# A minibinder against Ambispora 7458_t:CDS:1

Our target is 7458_t:CDS:1 from Ambispora, or possibly one domain of it.

Target sequence: MKTSNENKTNRKAWTNQEDDQLRQLFSMHKRKWRVIACAMKSGRTDKQVRDRWVHHLDRNINLSPLSPIEKKIIVEKCRTIGHKWAEIAKCLPVSGRTPLMIRNYWHSQNRQAFHRIRERMSVSILLN

Starting minibinder: SQEQFVKDLVQILRDEFEKQKAEGIGGSMLPPMARVLKMMEPILSPEAFAELRREVAKIAREAQ

Computed backbone of the complex, before any changes:
């Protein structure tokens, strides 16, 4: 196995193809991470494969979109207890939400708000 | 004039705040307003920036 591709993908985001391949290989090999990493031939190490599965792909993780009720709870809890993402996850009515999912939603919404503000600032400058 | 620009900017912030309230959009006005203040501080005169800060503070209190 050539090692040059291993370093190239070490910091790169996982693709949908890699995730699908990992799901298929997990069904065959379970927690044999070294076997899975070798079979993927993507340059990912057994540790990277295990970490991807545990944190992102495990079927106990609920990947469906956040519901309006969940979004409301996240906003209210951020205001009252701060950025305690794991504690906020425990307040949600649906299990399987990770702290990372909640944090990503929060930052995504704040970025979108700033983007709308900045877009309007640019229009205001042009009209004045 | 920087005075008019601040008035326009405050209205933009108010509109975004009201949109978040009306539509139930997640997030908070505090981080985007903090970014606006950081961006504007080196650009505005001290007097204009102080007015912007005062108006942002009003919105922040209403958002709580």
């Amino acid at each position: 196995m050539k090692t040059s591709n291993e370093n190239k993908t070490n910091r790169k985001a996982w693709t949908n193809q890699e995730d699908d391949q990992l799901r298929q290989l997990f069904s065959m090999h379970k927690r044999k991470w070294r076997v899975i990493a070798c079979a993927m031939k993507s340059g990912r190490t057994d540790k990277q494969v295990r970490d991807r599965w545990v944190h992102h792909l495990d079927r106990n993780i609920n990947l469906s979109p956040l519901s309006p009720i969940e979004k409301k709870i996240i906003v209210e809890k951020c205001r009252t207890i701060g950025h305690k993402w794991a504690e906020i996850a425990k307040c949600l009515p649906v299990s399987g939400r990770t702290p990372l999912m909640i944090r990503n939603y929060w930052h995504s919404q704040n970025r979108q708000a700033f983007h709308r503000i900045r877009e309007r600032m640019s229009v205001s400058i042009l009209l004045n | 004039s920087q005075e008019q620009f601040v008035k326009d900017l405050v209205q933009i912030l108010r509109d975004e705040f009201e949109k978040q309230k009306a539509e139930g959009i997640g997030g908070s006005m505090l981080p985007p307003m903090a970014r606006v203040l950081k961006m504007m501080e080196p650009i505005l005169s001290p007097e204009a920036f102080a007015e912007l800060r005062r108006e942002v503070a009003k919105i922040a209190r209403e958002a709580q």

Every structure and every change in binding here comes from computation, not from experiment.

## The binder's helices along I117, R120 and M121

We begin with I12V, D15N and M40I, which together are predicted to weaken binding greatly. In the starting design, I12 rests against the target's I117, R120 and M121, D15 forms a salt bridge with R120, and M40 touches M121. (Residues numbered above 64 always belong to the target.) The mutant cannot be placed reliably, so we can only infer that a shorter side chain, a lost charge or a new branch upsets this patch.

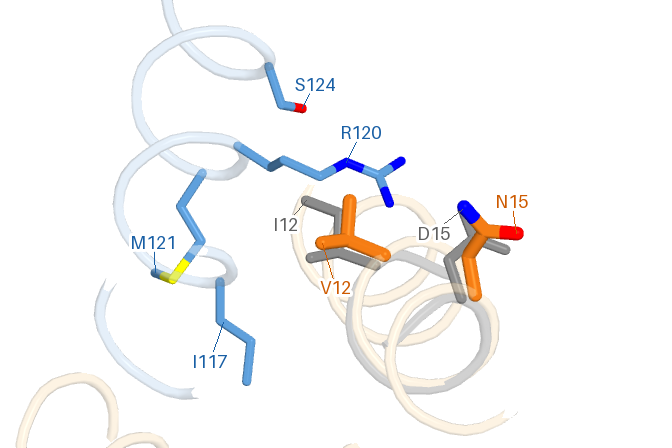
I12V and D15N, overlaid on the earlier pose near I117, R120 and M121, with old side chains gray, new ones orange and target residues blue. Here and below, any dashes link polar atoms that lie close in one sampled model; only those that persist from model to model count as bonds in the text.

With L9E and L13F, the modelled interface deteriorates sharply. These leucines of the first helix lie against M121 and I117, respectively. There is no trustworthy pose for the mutant, but a charge beside methionine and a rigid ring beside isoleucine are both plausible costs.

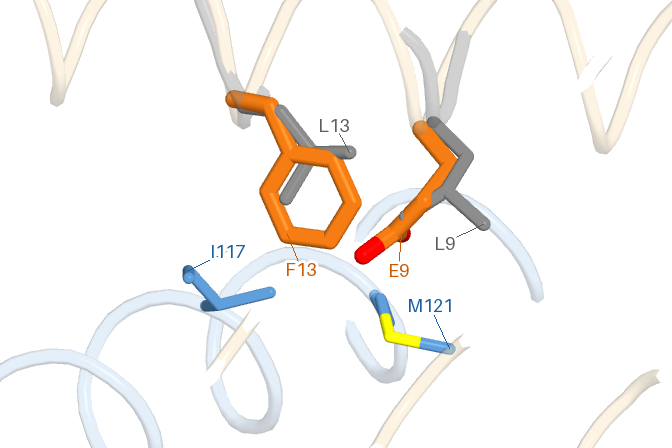
L9E and L13F, overlaid on the earlier pose beside the target's I117 and M121.

## The second helix and F114

Now take P32A with V36T: this mutant is inferior by the score. P32 covers the target's A113 and F114, and V36 also meets F114. Alanine offers less surface and threonine adds a hydroxyl, so the aromatic ring may lose its nonpolar cover, though the new pose is uncertain.

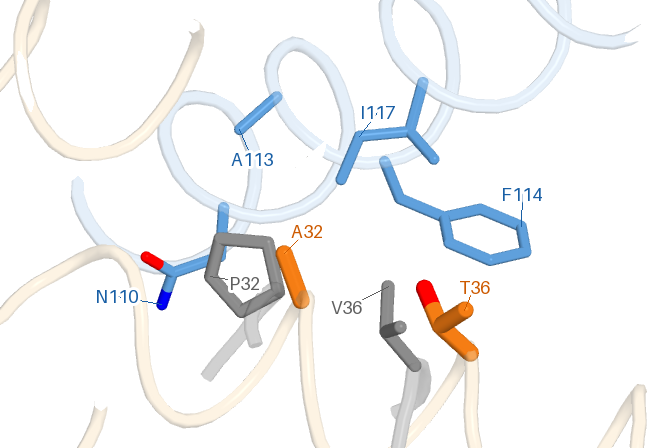
P32A and V36T with the target's N110, A113, F114 and I117.

P31R and P32M are predicted to bind far worse. The prolines sit early in the second helix, P31 against N110 and P32 against A113 and F114. Long, flexible side chains may fit poorly there, but without a dependable pose that remains a guess.

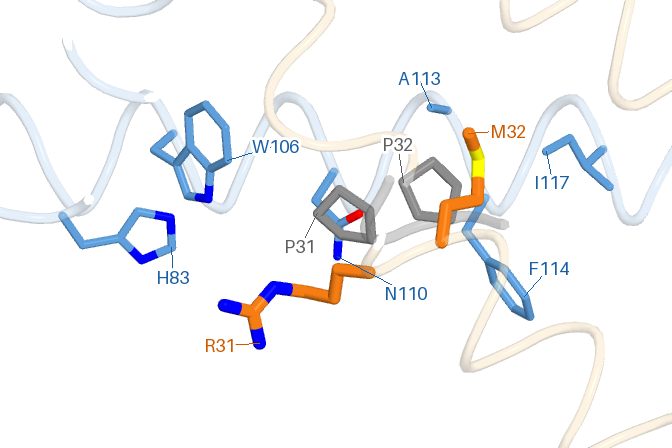
P31R and P32M among the target's W106, N110, A113 and F114.

## Around R116 and the binder's loop

The mutant carrying E16Q and I43K is superior by the score and becomes the running best. Q16 gives up glutamate's salt bridge to R116 but lies against R116 and I117. Position 43 has no steady target contact before or after. Elsewhere, I25 in the binder's loop gains K71, V75 and Q109, while K19 leaves R116 and S28 loses a backbone hydrogen bond with N110. The loop's new contacts may help, but we cannot credit either replacement alone.

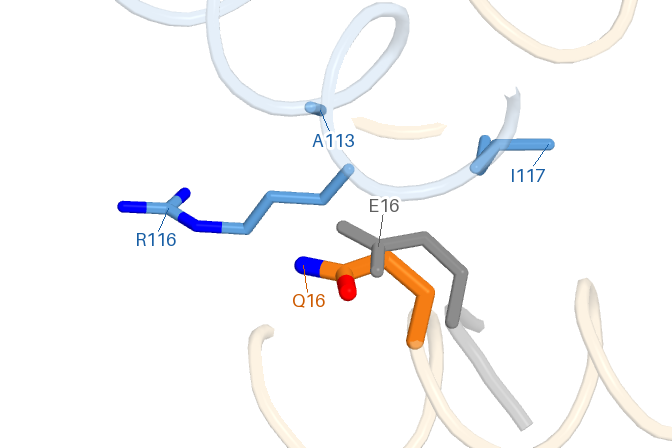
E16Q beside the target's A113, R116 and I117.

Adding L13W, I25E and G27M makes the modelled interface deteriorate badly, and no convincing pose remains. L13 had touched I117, I25 had lain against K71, V75 and Q109, and G27 had only grazed V75 and R79. Two of the replacements add considerable bulk and the other charges a hydrophobic contact, so any could be responsible.

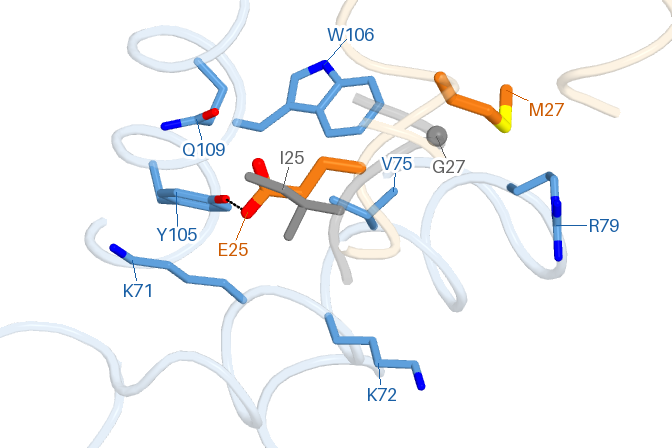
I25E and G27M near the target's K71, V75, R79 and Q109.

D8Q, L13H and P32S are predicted to weaken binding severely. D8 only brushes S124 and N128, whereas L13 meets I117 and P32 spans N110, A113 and F114. I suspect the polar groups introduced at those two nonpolar positions, although the mutant's placement is too uncertain to tell.

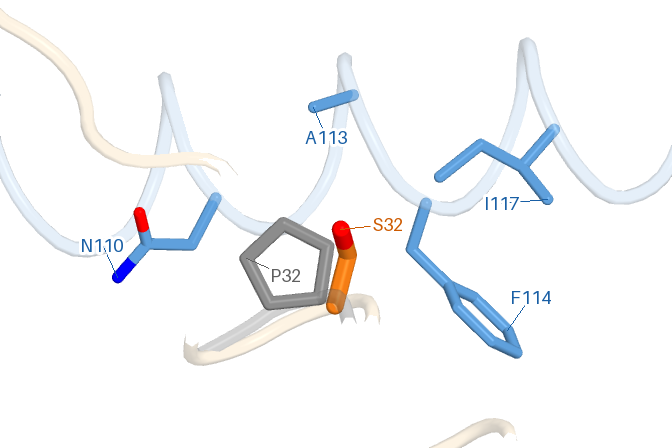
P32S, overlaid on the earlier pose by the target's N110, A113, F114 and I117.

With F5E and Q16E the modelled interface improves, and both replacements enter the running best. E16 restores the salt bridge to R116, and E5 touches I125 as the phenylalanine did. M40 gains I125, while I25 loses Q109. An acid seems a natural partner for this arginine-rich helix, yet we have now seen gains both with removing and with restoring the bridge, so it cannot be the whole explanation.

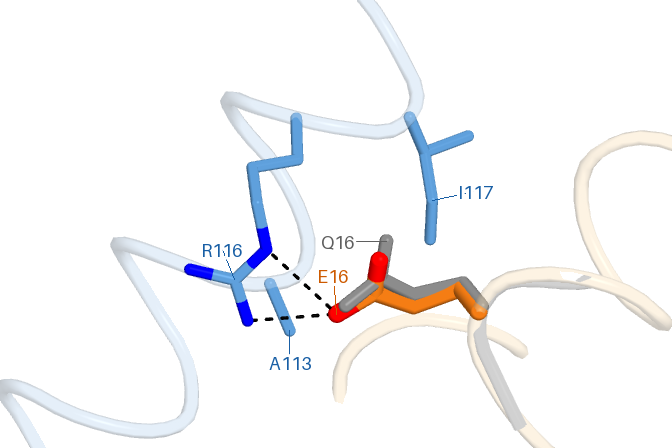
Q16E next to the target's A113, R116 and I117.

L13M with Q20H leaves predicted binding about the same, so we keep the running best. Methionine preserves leucine's contact with I117, and V36 now reaches that residue too. H20 makes a hydrogen bond to R116, which glutamine only skimmed. Extra contacts, then, need not bring a gain.

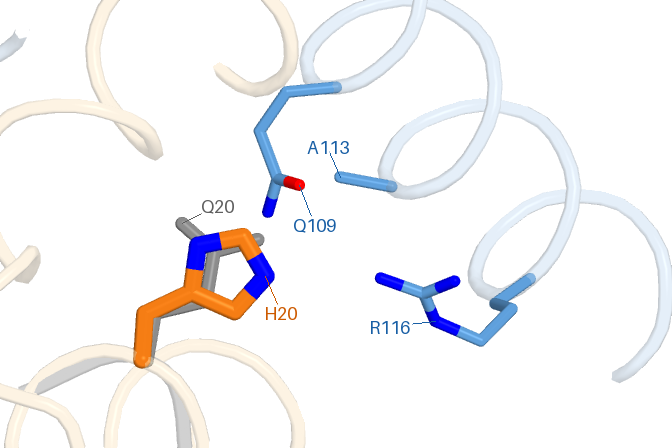
Q20H near the target's Q109, A113 and R116.

## From V75 and W106 to the target's C-terminal end

Next come S28I and K58E, and the mutant is far inferior by the score. I28 keeps serine's contact with V75 and adds Q109. Position 58, in the third helix, has no steady target contact with either charge. K19 moves against R116, while E16 loses its packing there. These small shifts do not explain so large a loss.

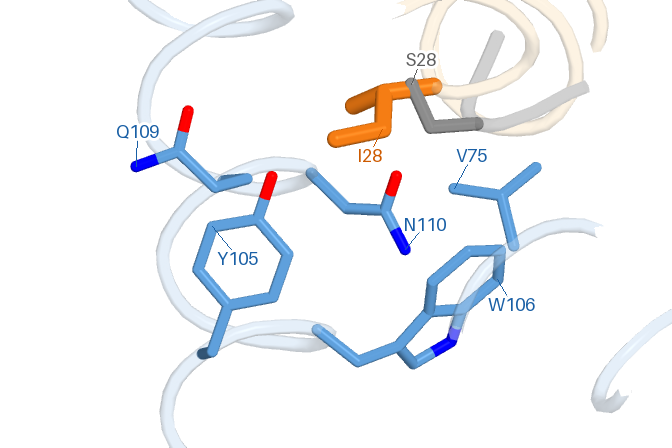
S28I with the target's V75, W106 and Q109.

The combination S28M, P32A and K43R is predicted to bind much worse. M28 extends from V75 to W106, Q109 and N110, but A32 only grazes the surface that proline covered. In the running best, K43 lies against N128 and hydrogen-bonds to its backbone; R43 touches L126 instead. The losses at 32 and 43 may outweigh whatever methionine adds.

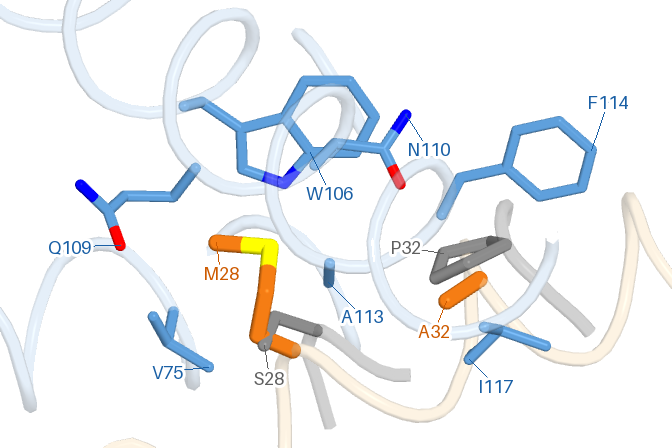
S28M and P32A along the target's V75, W106, N110 and F114.

E5L and R35L are predicted to weaken binding. L5 adds S124 and N128 to the I125 contact, and L35 meets F114 as arginine did. V36 gains M121, S28 regains its backbone hydrogen bond with N110, and K19 packs against R116 in place of E16. However, I25 and S28 both leave V75, and that may cost more than the leucines supply.

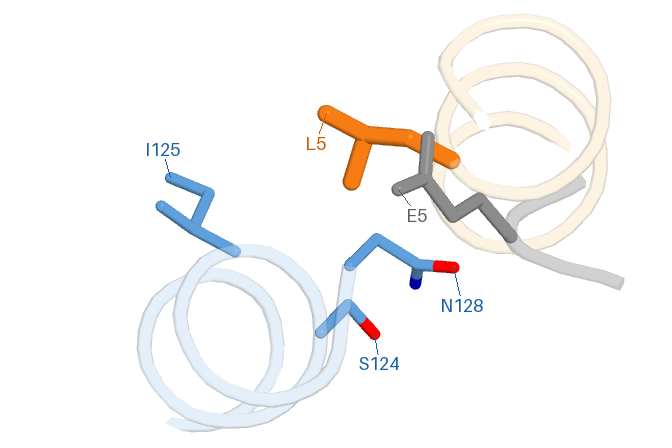
E5L beside the target's S124, I125 and N128.

The modelled interface also deteriorates with E5A, I25L and S28P. A5 still touches I125, but L25 only skims K71 and V75, where isoleucine sat firmly, and P28 trades V75 for W106. P31 loses W106, P32 loses N110, and E16 packs less against R116. Again a loss coincides with a looser hold on V75, suggesting that side-chain shape matters around the loop.

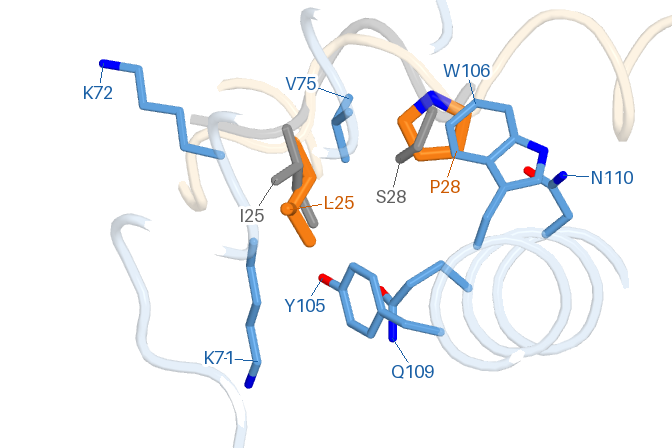
I25L and S28P near the target's K71, V75, Y105 and W106.

## The target helix from W106 to I117

K19A with Q20H is essentially level by the score, and neither is kept. Alanine removes a positive charge close to R116 and makes no steady contact, while H20, like glutamine, only brushes Q109, A113 and R116. Any repulsion from K19 is therefore probably minor.

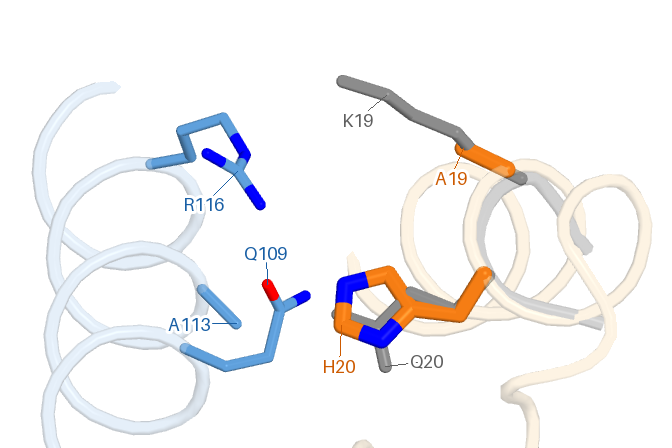
K19A and Q20H facing the target's Q109, A113 and R116.

Together, L13M, Q20H and S28I are predicted to strengthen binding, and all three join the running best. M13 stays against I117, and H20 remains peripheral. I28 reaches V75, W106 and Q109, where serine met only V75.

We have a useful comparison here: L13M and Q20H were neutral on this same background, so S28I makes the difference, at least in their company. Its branched hydrocarbon probably suits the valine and tryptophan. That also casts suspicion on K58E in the earlier S28I mutant, perhaps through an effect on the binder's fold or overall charge.

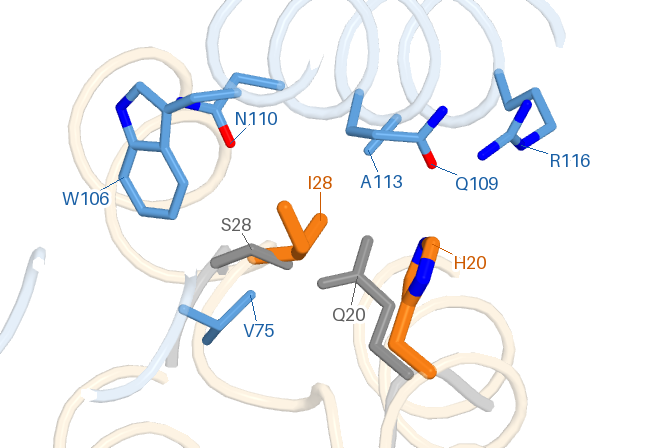
S28I and Q20H with the target's V75, W106, Q109 and R116.

I28Y and P32W give a mutant that is predicted to bind far worse, with no credible pose. I28 had fitted against V75, W106 and Q109, and P32 against N110, A113 and F114. Large aromatic rings may crowd one or both sites.

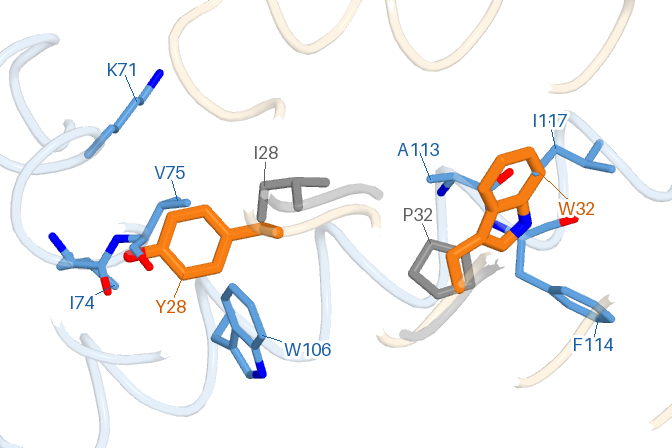
I28Y and P32W, overlaid on the earlier pose near the target's V75, W106, A113 and F114.

With E16L and P32Q, the modelled interface deteriorates steeply. L16 touches R116 and I117 but cannot form the salt bridge. Q32 hydrogen-bonds to N110 and lies against A113, F114 and I117. M29 gains I117 as M13 loses it, and I25 and I28 lose K72 and V75, respectively. The binder appears to shift, and the new hydrogen bond does not seem to compensate.

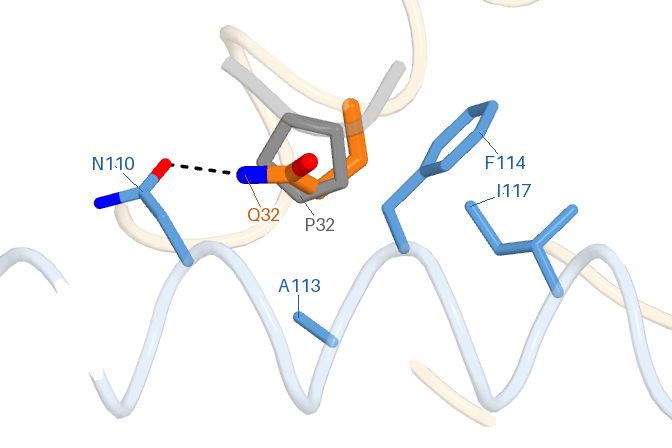
P32Q among the target's N110, A113, F114 and I117.

P32S paired with M40R is inferior by the score. S32 hydrogen-bonds to the backbone of N110 and F114, but of proline's packing partners it keeps only F114. R40 gives up methionine's I125 contact and hardly reaches M121. D8 gains a hydrogen bond to S124 and D15 settles against R120, while E5 loses I125, E16 loses A113 and M39 loses F114. Polar contacts seem a poor trade for this nonpolar packing.

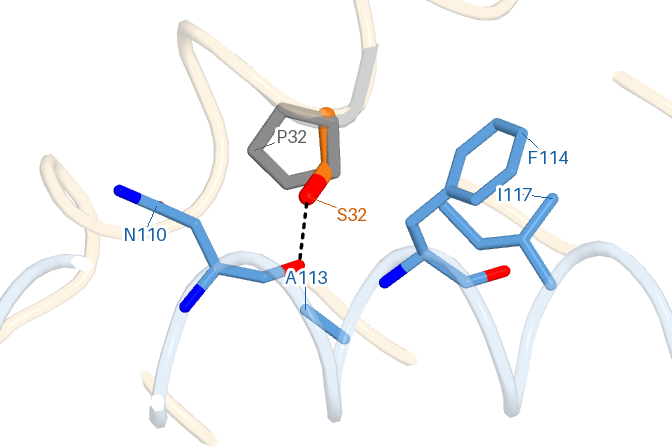
P32S beside the target's N110, A113, F114 and I117.

## What this target wants

The best design overall carries F5E, L13M, Q20H, S28I and I43K. It is far superior to the start by the score, and its interface is modelled with confidence.

Final sequence: SQEQEVKDLVQIMRDEFEKHKAEGIGGIMLPPMARVLKMMEPKLSPEAFAELRREVAKIAREAQ

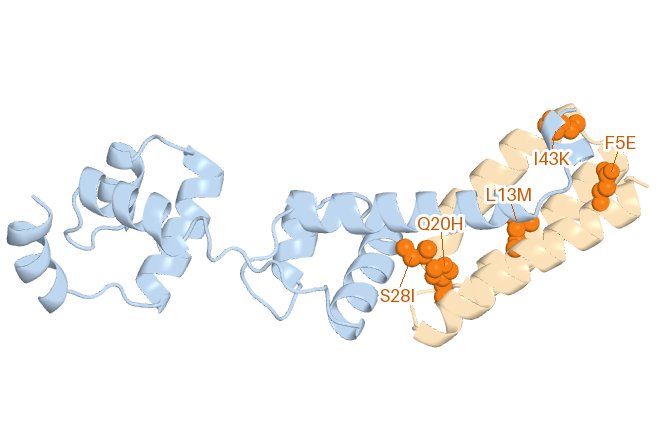
The whole final complex, with the target pale blue, the binder pale orange and side chains that differ from the start as orange spheres.

The predictions favor nonpolar cover for the target's F114, I117, M121 and I125, supplied by the binder's L9, I12, M13, V36, M39 and M40, with R35 also against F114. Leucine or methionine serves at 13. The prolines at 31 and 32 lie over the stretch from W106 to F114, and every mutant that replaces P32 fares worse. Isoleucine is favored at 25 and 28, where both touch V75 and I28 also reaches W106. This gain at 28 is the best-isolated result.

Around that core, the predictions favor D15 and E16 opposite R120 and R116, although glutamine is tolerated at 16, and K43 against the target's C-terminal backbone. Position 5 accepts glutamate, and positions 19 and 20 appear forgiving.

They argue against aromatic bulk at 13, 28 and 32, polar or charged groups in the nonpolar core, and anything that loosens the contact with V75. Charge reversal at 58 is also suspect, even though it makes no steady contact with the target. Because the replacements always come in groups, each of these warnings is an inference.